# Substitutions in a nanobody against a Bacteroidota metal-sulfur cluster assembly factor

The target, a metal-sulfur cluster assembly factor from Bacteroidota (possibly one domain of it): METKAPDTLERVLETLKYIIDPEIGINIVDLGLVYKVTAEEERIYIELTLTTKGCPMSGTITTATQQILKRMFPTHGIEVELVWWPMWSPELITDEGRRQLDKM

The starting nanobody, numbered sequentially like the target: QVQLVESGGGLVQVGGSLRLSCVVSGSISVIGPMGWYRQAPGKRREMVADINVNGAAKYAGSVKGRFTISRDNAKKTSYLQMNNVKPEDTGVYYCRLSGRDSYWGQGTQVTVSS

All structures here were computed rather than measured, so every effect on binding is a prediction.

## Round 1: Gly32Asn/Asn54Tyr

In the binder, Gly32 of CDR1 grazed target Lys36, and Asn54 of CDR2 rested against target Thr94. With Gly32Asn/Asn54Tyr in place, the binder was predicted to underperform the reference, which at this stage was the starting design. The variant could not be placed reliably on the target. Both substitutions added bulk, so crowding at either site was possible.

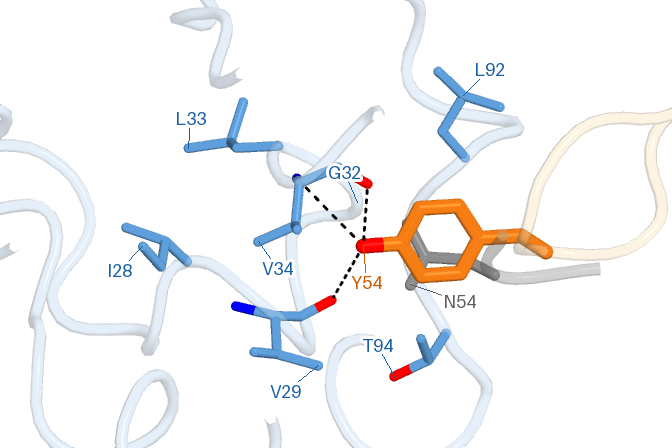
Asn54Tyr near target Val29, Gly32, Leu92 and Thr94, with the old side chain in gray, the new one in orange and target residues in blue. Each close-up shows one of several predicted models, with close polar atoms joined by dashes; the text goes by what most predictions agree on, which may be fewer bonds.

## Round 2: Ser29Glu/Arg100Ile

Binder Ser29, in CDR1, touched target Leu9 and shared a backbone hydrogen bond with target Ala39. Arg100, in CDR3, formed a salt bridge with target Glu79, close to the like-charged Arg43. In silico, Ser29Glu/Arg100Ile lowered affinity, and the binding mode became uncertain. Isoleucine cannot form that salt bridge, although its effect could not be separated from the glutamate's.

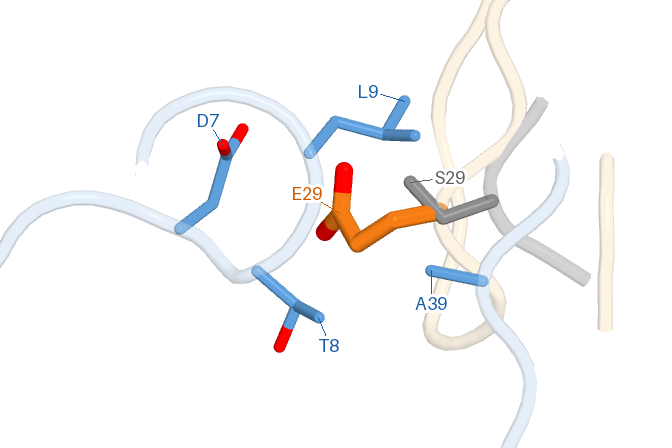
Ser29Glu beside target Asp7, Leu9 and Ala39.

## Round 3: Ile28Lys/Gly99Leu/Arg100Asn

Ile28 of CDR1 brushed target Ala39 and Glu40, Gly99 of CDR3 brushed target Lys36, and binder Arg100 paired with target Glu79. For predicted binding, Ile28Lys/Gly99Leu/Arg100Asn was detrimental. No dependable complex emerged. Losing the arginine's charge or the glycine's backbone freedom may have contributed.

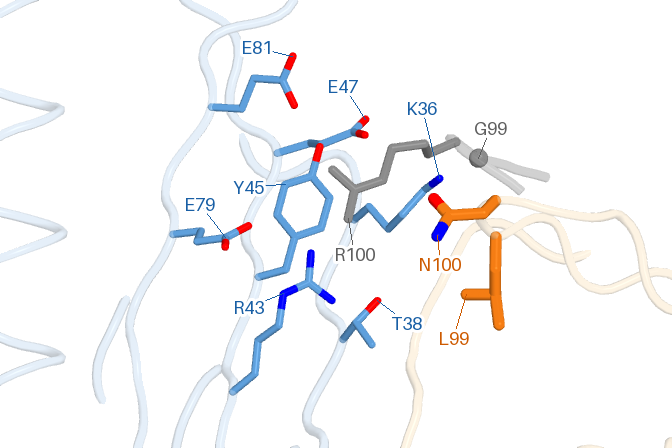
Arg100Asn and Gly99Leu with target Lys36, Arg43, Glu47, Glu79 and Glu81.

## Round 4: Ile28Val/Val53Ala

Binder Ile28 lay lightly against target Ala39 and Glu40, while Val53 of CDR2 skimmed target Val34, Tyr35 and Lys36. The modeled Ile28Val/Val53Ala complex was less tight than the reference, and its geometry was unreliable. The slight original contacts did not explain why trimming these side chains should matter.

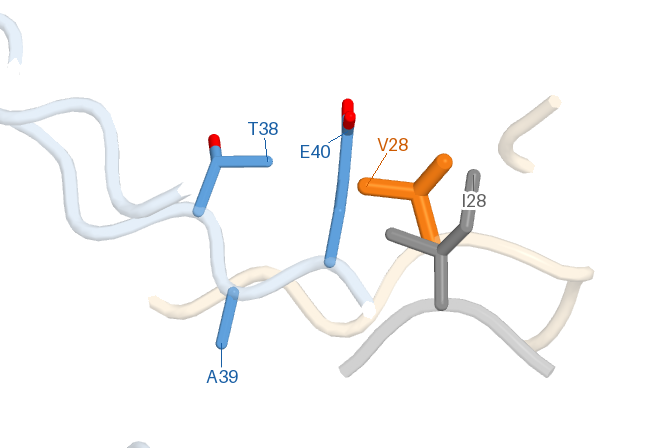
Ile28Val near target Thr38, Ala39 and Glu40.

## Round 5: Asn52Met/Val53Lys/Gly99Ile

These binder positions made only glancing contacts: Asn52 of CDR2 with target Leu92, Val53 with target Val34 through Lys36, and Gly99 with target Lys36. Carrying Asn52Met/Val53Lys/Gly99Ile, the binder appeared in the model to fall short of the reference. It found no convincing placement. The new lysine may have been repelled by target Lys36, or the branched isoleucine may have constrained CDR3.

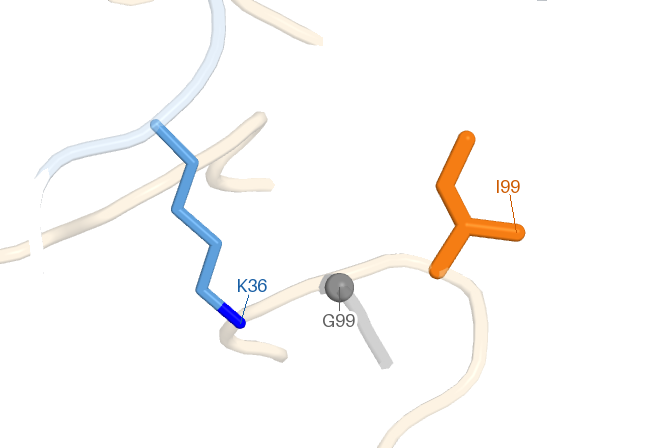
Gly99Ile near target Lys36, with the variant laid onto the earlier design's pose.

## Round 6: Ser29Phe/Ala56Phe/Asp101Val

Binder Ser29 adjoined target Leu9 and Ala39, Ala56 of CDR2 leaned on target Leu92, and Asp101 of CDR3 had no lasting partner. Ser29Phe/Ala56Phe/Asp101Val reduced the computed affinity. The orientation on the target was left in doubt. Phenylalanine generally suits a leucine neighbor, but rings may not have fitted where small residues already made contact.

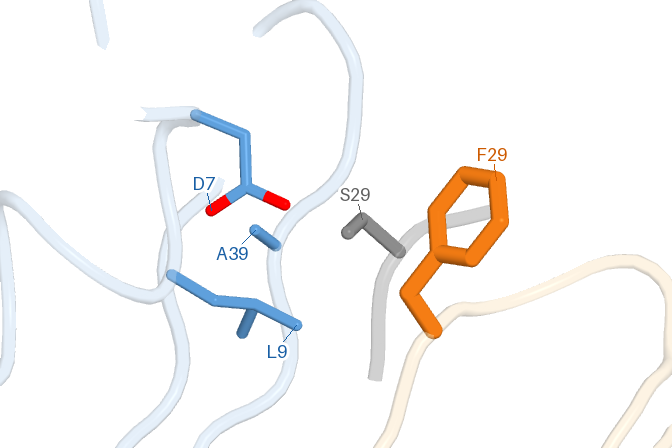
Ser29Phe beside target Asp7, Leu9 and Ala39.

## Round 7: Ile28Lys/Ser29Val/Val53Phe

In CDR1, Ile28 grazed target Ala39 and Glu40, and Ser29 met target Leu9 and the Ala39 backbone. Binder Val53 just reached target Val34 through Lys36. As far as modeled binding went, Ile28Lys/Ser29Val/Val53Phe was unfavorable. No trustworthy arrangement was found, so there was no evidence that the lysine could pair with nearby target Glu40.

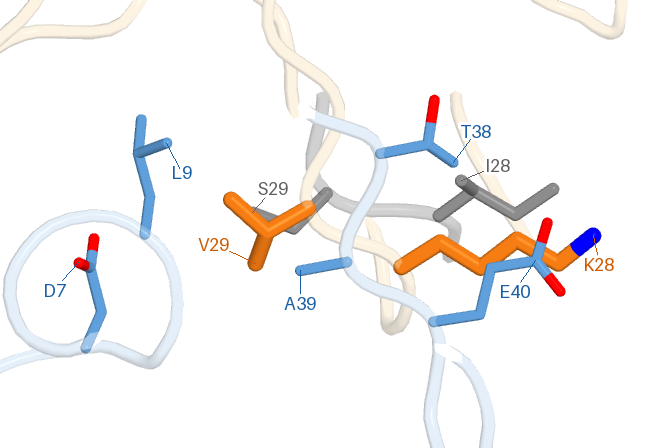
Ser29Val and Ile28Lys with target Asp7, Leu9, Ala39 and Glu40.

## Round 8: Asp101Glu

Binder Asp101 made no persistent contact with the target. The Asp101Glu complex was predicted to be about as tight as the reference, and the substitution was not kept. Glutamate likewise found no partner, and lengthening an unengaged side chain while preserving its charge presumably changed little.

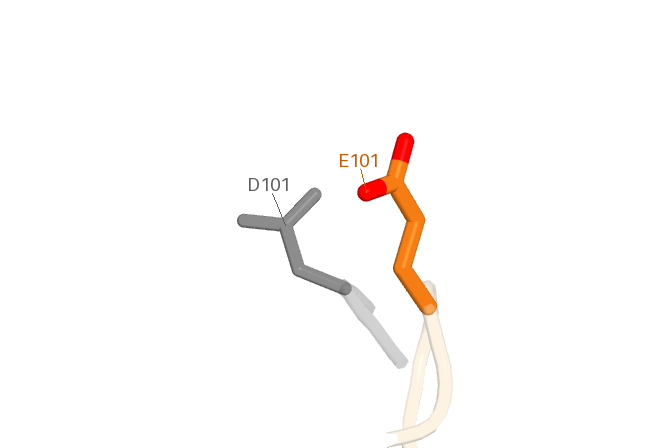
Asp101Glu, with no target residue close enough to be drawn.

## Round 9: Ile28Ala/Asn54Leu/Asp101Gln

Binder Ile28 brushed target Ala39 and Glu40, binder Asn54 touched target Thr94, and binder Asp101 was unengaged. With Ile28Ala/Asn54Leu/Asp101Gln in place, the binder was expected to bind less well than the reference. Its position could not be established. Leucine resembles asparagine in size but lacks the hydrogen-bonding amide, which was one possible cost.

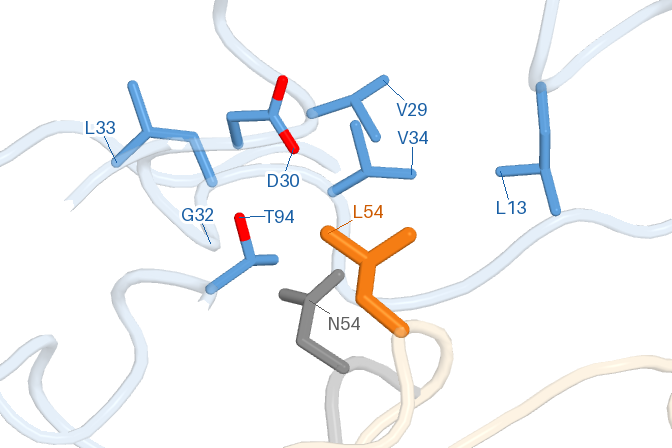
Asn54Leu among target Val29, Gly32, Val34 and Thr94.

## Round 10: Ile28Trp/Asn54Phe

Aromatic rings replaced binder Ile28, at the edge of target Ala39 and Glu40, and binder Asn54, against target Thr94. In silico, Ile28Trp/Asn54Phe weakened binding, and no well-defined complex formed. Rigid rings need room of the right shape, which either site may have lacked.

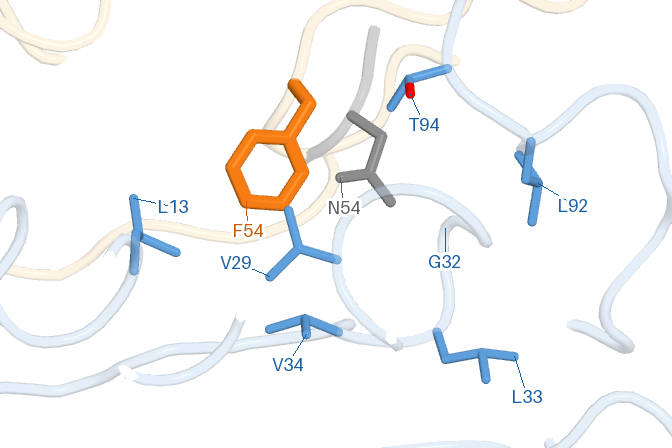
Asn54Phe among target Val29, Val34, Leu92 and Thr94.

## Round 11: Gly32Asn/Asn54Arg

Binder Gly32 skimmed target Lys36, and binder Asn54 met target Thr94. Gly32Asn/Asn54Arg was computed to harm binding, with the placement again unresolved. Because Gly32Asn also appeared in round 1, it could have accounted for both results, leaving tyrosine and arginine at position 54 unjudged.

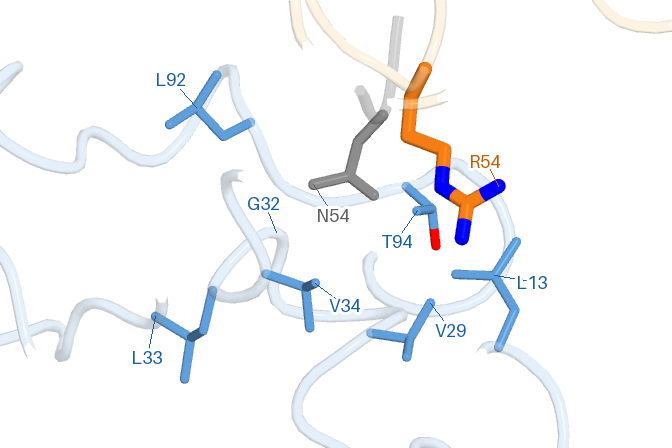
Asn54Arg among target Val29, Gly32, Leu92 and Thr94.

## Round 12: Ala56Phe/Gly99Phe

Binder Ala56 sat against target Leu92, and binder Gly99 only just reached target Lys36. The predicted Ala56Phe/Gly99Phe complex held less tightly than the reference and had no credible geometry. Leucine, isoleucine and phenylalanine at position 99 had now all accompanied losses. This suggested a need for glycine's small size or flexibility, though none was tested alone.

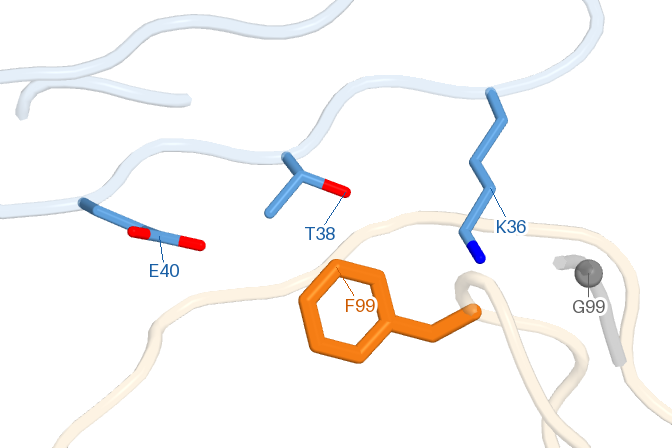
Gly99Phe near target Lys36, Thr38 and Glu40, with the variant laid onto the earlier design's pose.

## Round 13: Ile31Tyr/Asn54Gln

Ile31 of CDR1 touched target Leu9 and shared a backbone hydrogen bond with target Val37, while binder Asn54 contacted target Thr94. With Ile31Tyr/Asn54Gln in place, the binder was predicted to outbind the reference by a wide margin, and it became the new reference.

Tyr31 kept the backbone bond and spread across target Leu9, Leu13 and Val37, a hydrophobic patch between helix and strand that plausibly suited a broad ring. Gln54 lay against target Gly32 and Leu92 and hydrogen-bonded to that glycine's backbone, probably helped by its longer reach. In CDR3, Ser98 and the Gly99 backbone gained hydrogen bonds to target Lys36, and Arg100 met target Thr38. Binder Ala56 lost target Leu92. Neither substitution could be credited alone.

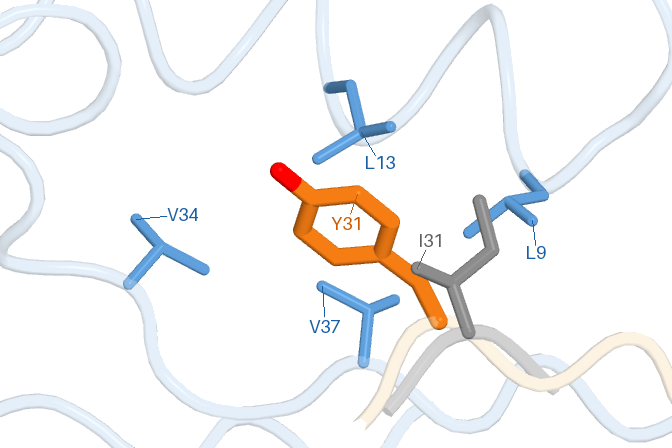
Ile31Tyr with target Leu9, Leu13, Val34 and Val37.

## Round 14: Pro33Ile/Lys58Ile/Ser98Tyr

Pro33 of CDR1 rested on target Lys36, to which Ser98 of CDR3 was hydrogen-bonded. Lys58 of CDR2 had no stable partner. In silico, Pro33Ile/Lys58Ile/Ser98Tyr lowered affinity sharply, and the reference stood.

The binder shifted. Its Ile33 formed a backbone hydrogen bond with target Tyr35 and touched that residue and Pro86. Its Ile58 met target Glu91 and Leu92, and its Tyr98 met target Trp85 and Pro86. Binder Ile28, Val30 and Asn52 also gained contacts, while Tyr31 lost its packing with target Val37 and Gln54 left target Leu92 and the Gly32 backbone. This exchange did not readily explain so large a drop.

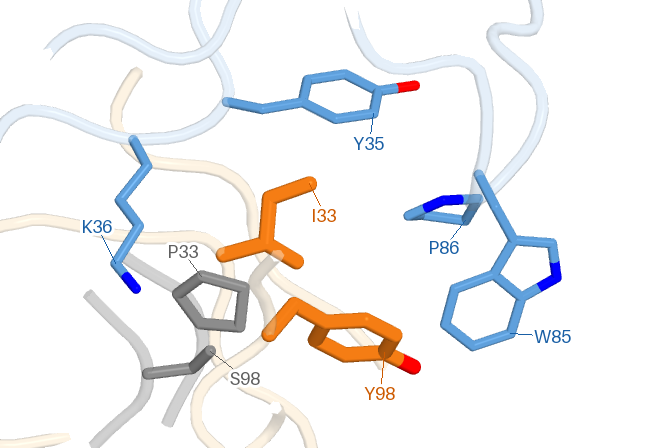
Pro33Ile and Ser98Tyr with target Tyr35, Lys36, Trp85 and Pro86.

## Round 15: Ser29Asp/Val53Ile/Ser98Tyr

Binder Ser29 contacted target Leu9 and the Ala39 backbone, binder Val53 grazed target Val34 and Tyr35, and binder Ser98 bonded to target Lys36. For predicted binding, Ser29Asp/Val53Ile/Ser98Tyr was strongly detrimental.

In the shifted complex, Asp29 kept the backbone bond but lost target Leu9, Ile53 pressed against target Val34, and Tyr98 found no steady partner. Binder Pro33 left target Lys36, Gln54 traded target Gly32 and Leu92 for Val29 and Val34, and Asn52 bonded to the target's Leu92 backbone. Giving up the serine's hydrogen bond for an idle ring probably contributed to the loss.

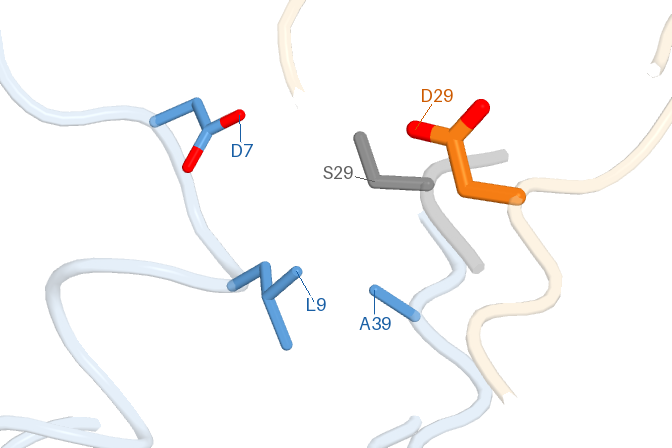
Ser29Asp beside target Asp7, Leu9 and Ala39.

## Round 16: Ser29Asp/Pro33Ile/Ser98Tyr

Binder Ser29 lay by target Leu9 and Ala39, while binder Pro33 and Ser98 both engaged target Lys36. The modeled Ser29Asp/Pro33Ile/Ser98Tyr complex was tighter than the reference and replaced it.

The binder moved much as in round 14, with the same losses at Tyr31 and Gln54. Its Ile28 gained target Thr38, Val30 gained target Lys36, and Asn52 bonded to the target's Leu92 backbone. Asp29 retained target Leu9 and Ala39, despite the like charge of nearby Asp7. Ile33 again bonded to the backbone of target Tyr35 and touched Tyr35 and Pro86, and Tyr98 lay against target Trp85 and Pro86.

Unlike proline, isoleucine has a backbone NH, which could have extended CDR1's pairing with the target strand. Tyr98 reached its partners only in variants carrying Ile33, suggesting cooperation. Yet that pair also featured in round 14, so Asp29, the retained Lys58 or both apparently mattered. The contacts did not settle which.

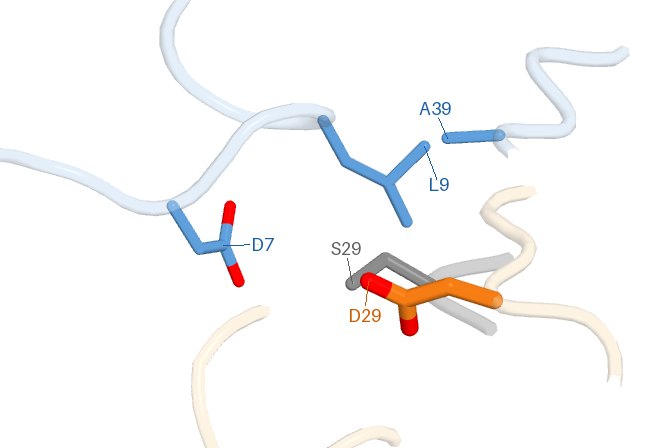
Ser29Asp near target Asp7, Leu9 and Ala39.

## Round 17: Arg96Thr

Binder Arg96, at the base of CDR3, leaned against target Trp85. With Arg96Thr in place, the binder was predicted to outbind the reference, and the substitution was carried forward.

Thr96 made no steady target contact. Binder Ile28 also lost target Glu40, Lys58 lost target Leu92, and Gln54 lost a hydrogen bond to the target's Val34 backbone. These changes did not explain the gain. A short, β-branched residue may have supported the binder's own strand or left Tyr98 more room.

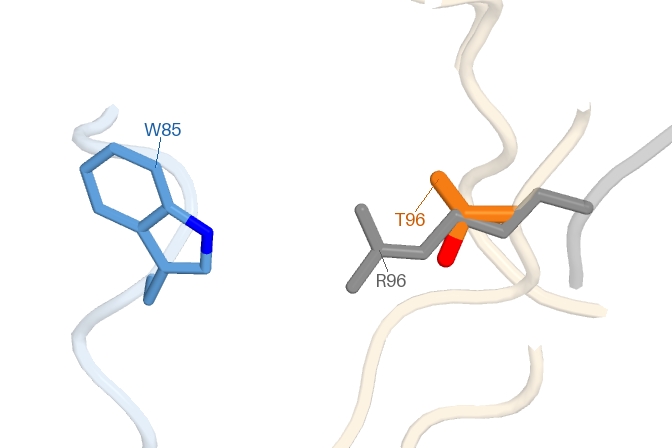
Arg96Thr near target Trp85.

## Round 18: Asp101Ser

Binder Asp101 now brushed target Lys36. In silico, Asp101Ser left affinity about unchanged, and it was not adopted. Serine made the same marginal contact, suggesting that the aspartate's charge had contributed little.

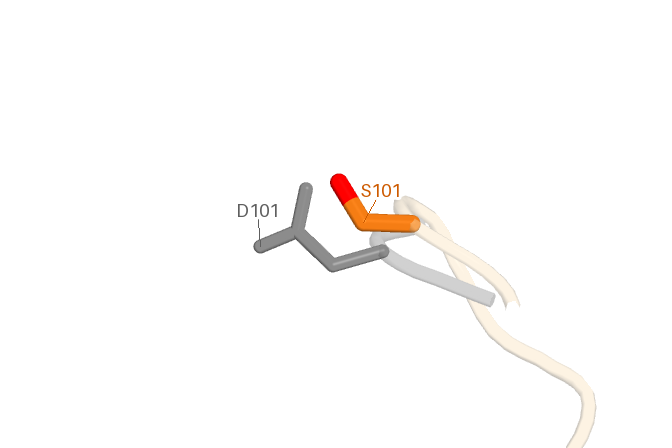
Asp101Ser, with no target residue close enough to be drawn.

## What the predictions favor

The best design came from round 17 and carried Ser29Asp/Ile31Tyr/Pro33Ile/Asn54Gln/Arg96Thr/Ser98Tyr. It was predicted to bind far better than the start, through a confidently modeled interface.

Its sequence: QVQLVESGGGLVQVGGSLRLSCVVSGSIDVYGIMGWYRQAPGKRREMVADINVQGAAKYAGSVKGRFTISRDNAKKTSYLQMNNVKPEDTGVYYCTLYGRDSYWGQGTQVTVSS

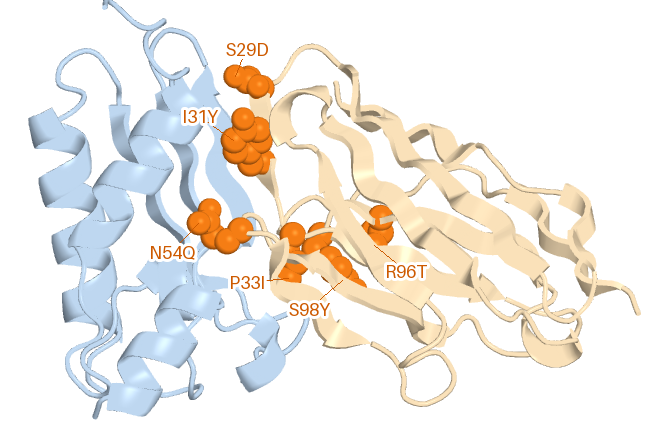
The final complex, with the target in pale blue, the binder in pale orange and side chains that differ from the start as orange spheres.

The predictions favored a CDR1 running along the target's strand, with backbone hydrogen bonds from binder Asp29, Tyr31 and Ile33 to target Ala39, Val37 and Tyr35. Position 31 suited an aromatic ring, covering target Leu9, Glu10 and Leu13, and position 33 a hydrophobic residue with a free backbone NH. Binder Ile28 and Val30 added nonpolar contact with target Thr38 and Lys36.

In CDR2, the favored amides were Asn52, bonded to the target's Leu92 backbone, and Gln54, against target Val29 and Thr94. Compact Val53 and Ala56 met target Leu13 and Leu92, and Lys58 lay against target Glu91. In CDR3, aromatic Tyr98 covered target Trp85 and Pro86 and bonded through its backbone to target Lys36. Positively charged Arg100 formed a salt bridge with target Glu81 and a backbone-mediated hydrogen bond with Glu47. Threonine was preferred to arginine at binder position 96, while position 101 tolerated glutamate or serine.

The predictions argued against bulk at binder positions 32, 56 and 99, against replacing Ile28, Val53, Lys58 or Arg100, and against Tyr98 without Ile33. Each of these cautions rested on combined substitutions, and the same substitution could accompany a predicted gain or a large loss depending on its companions.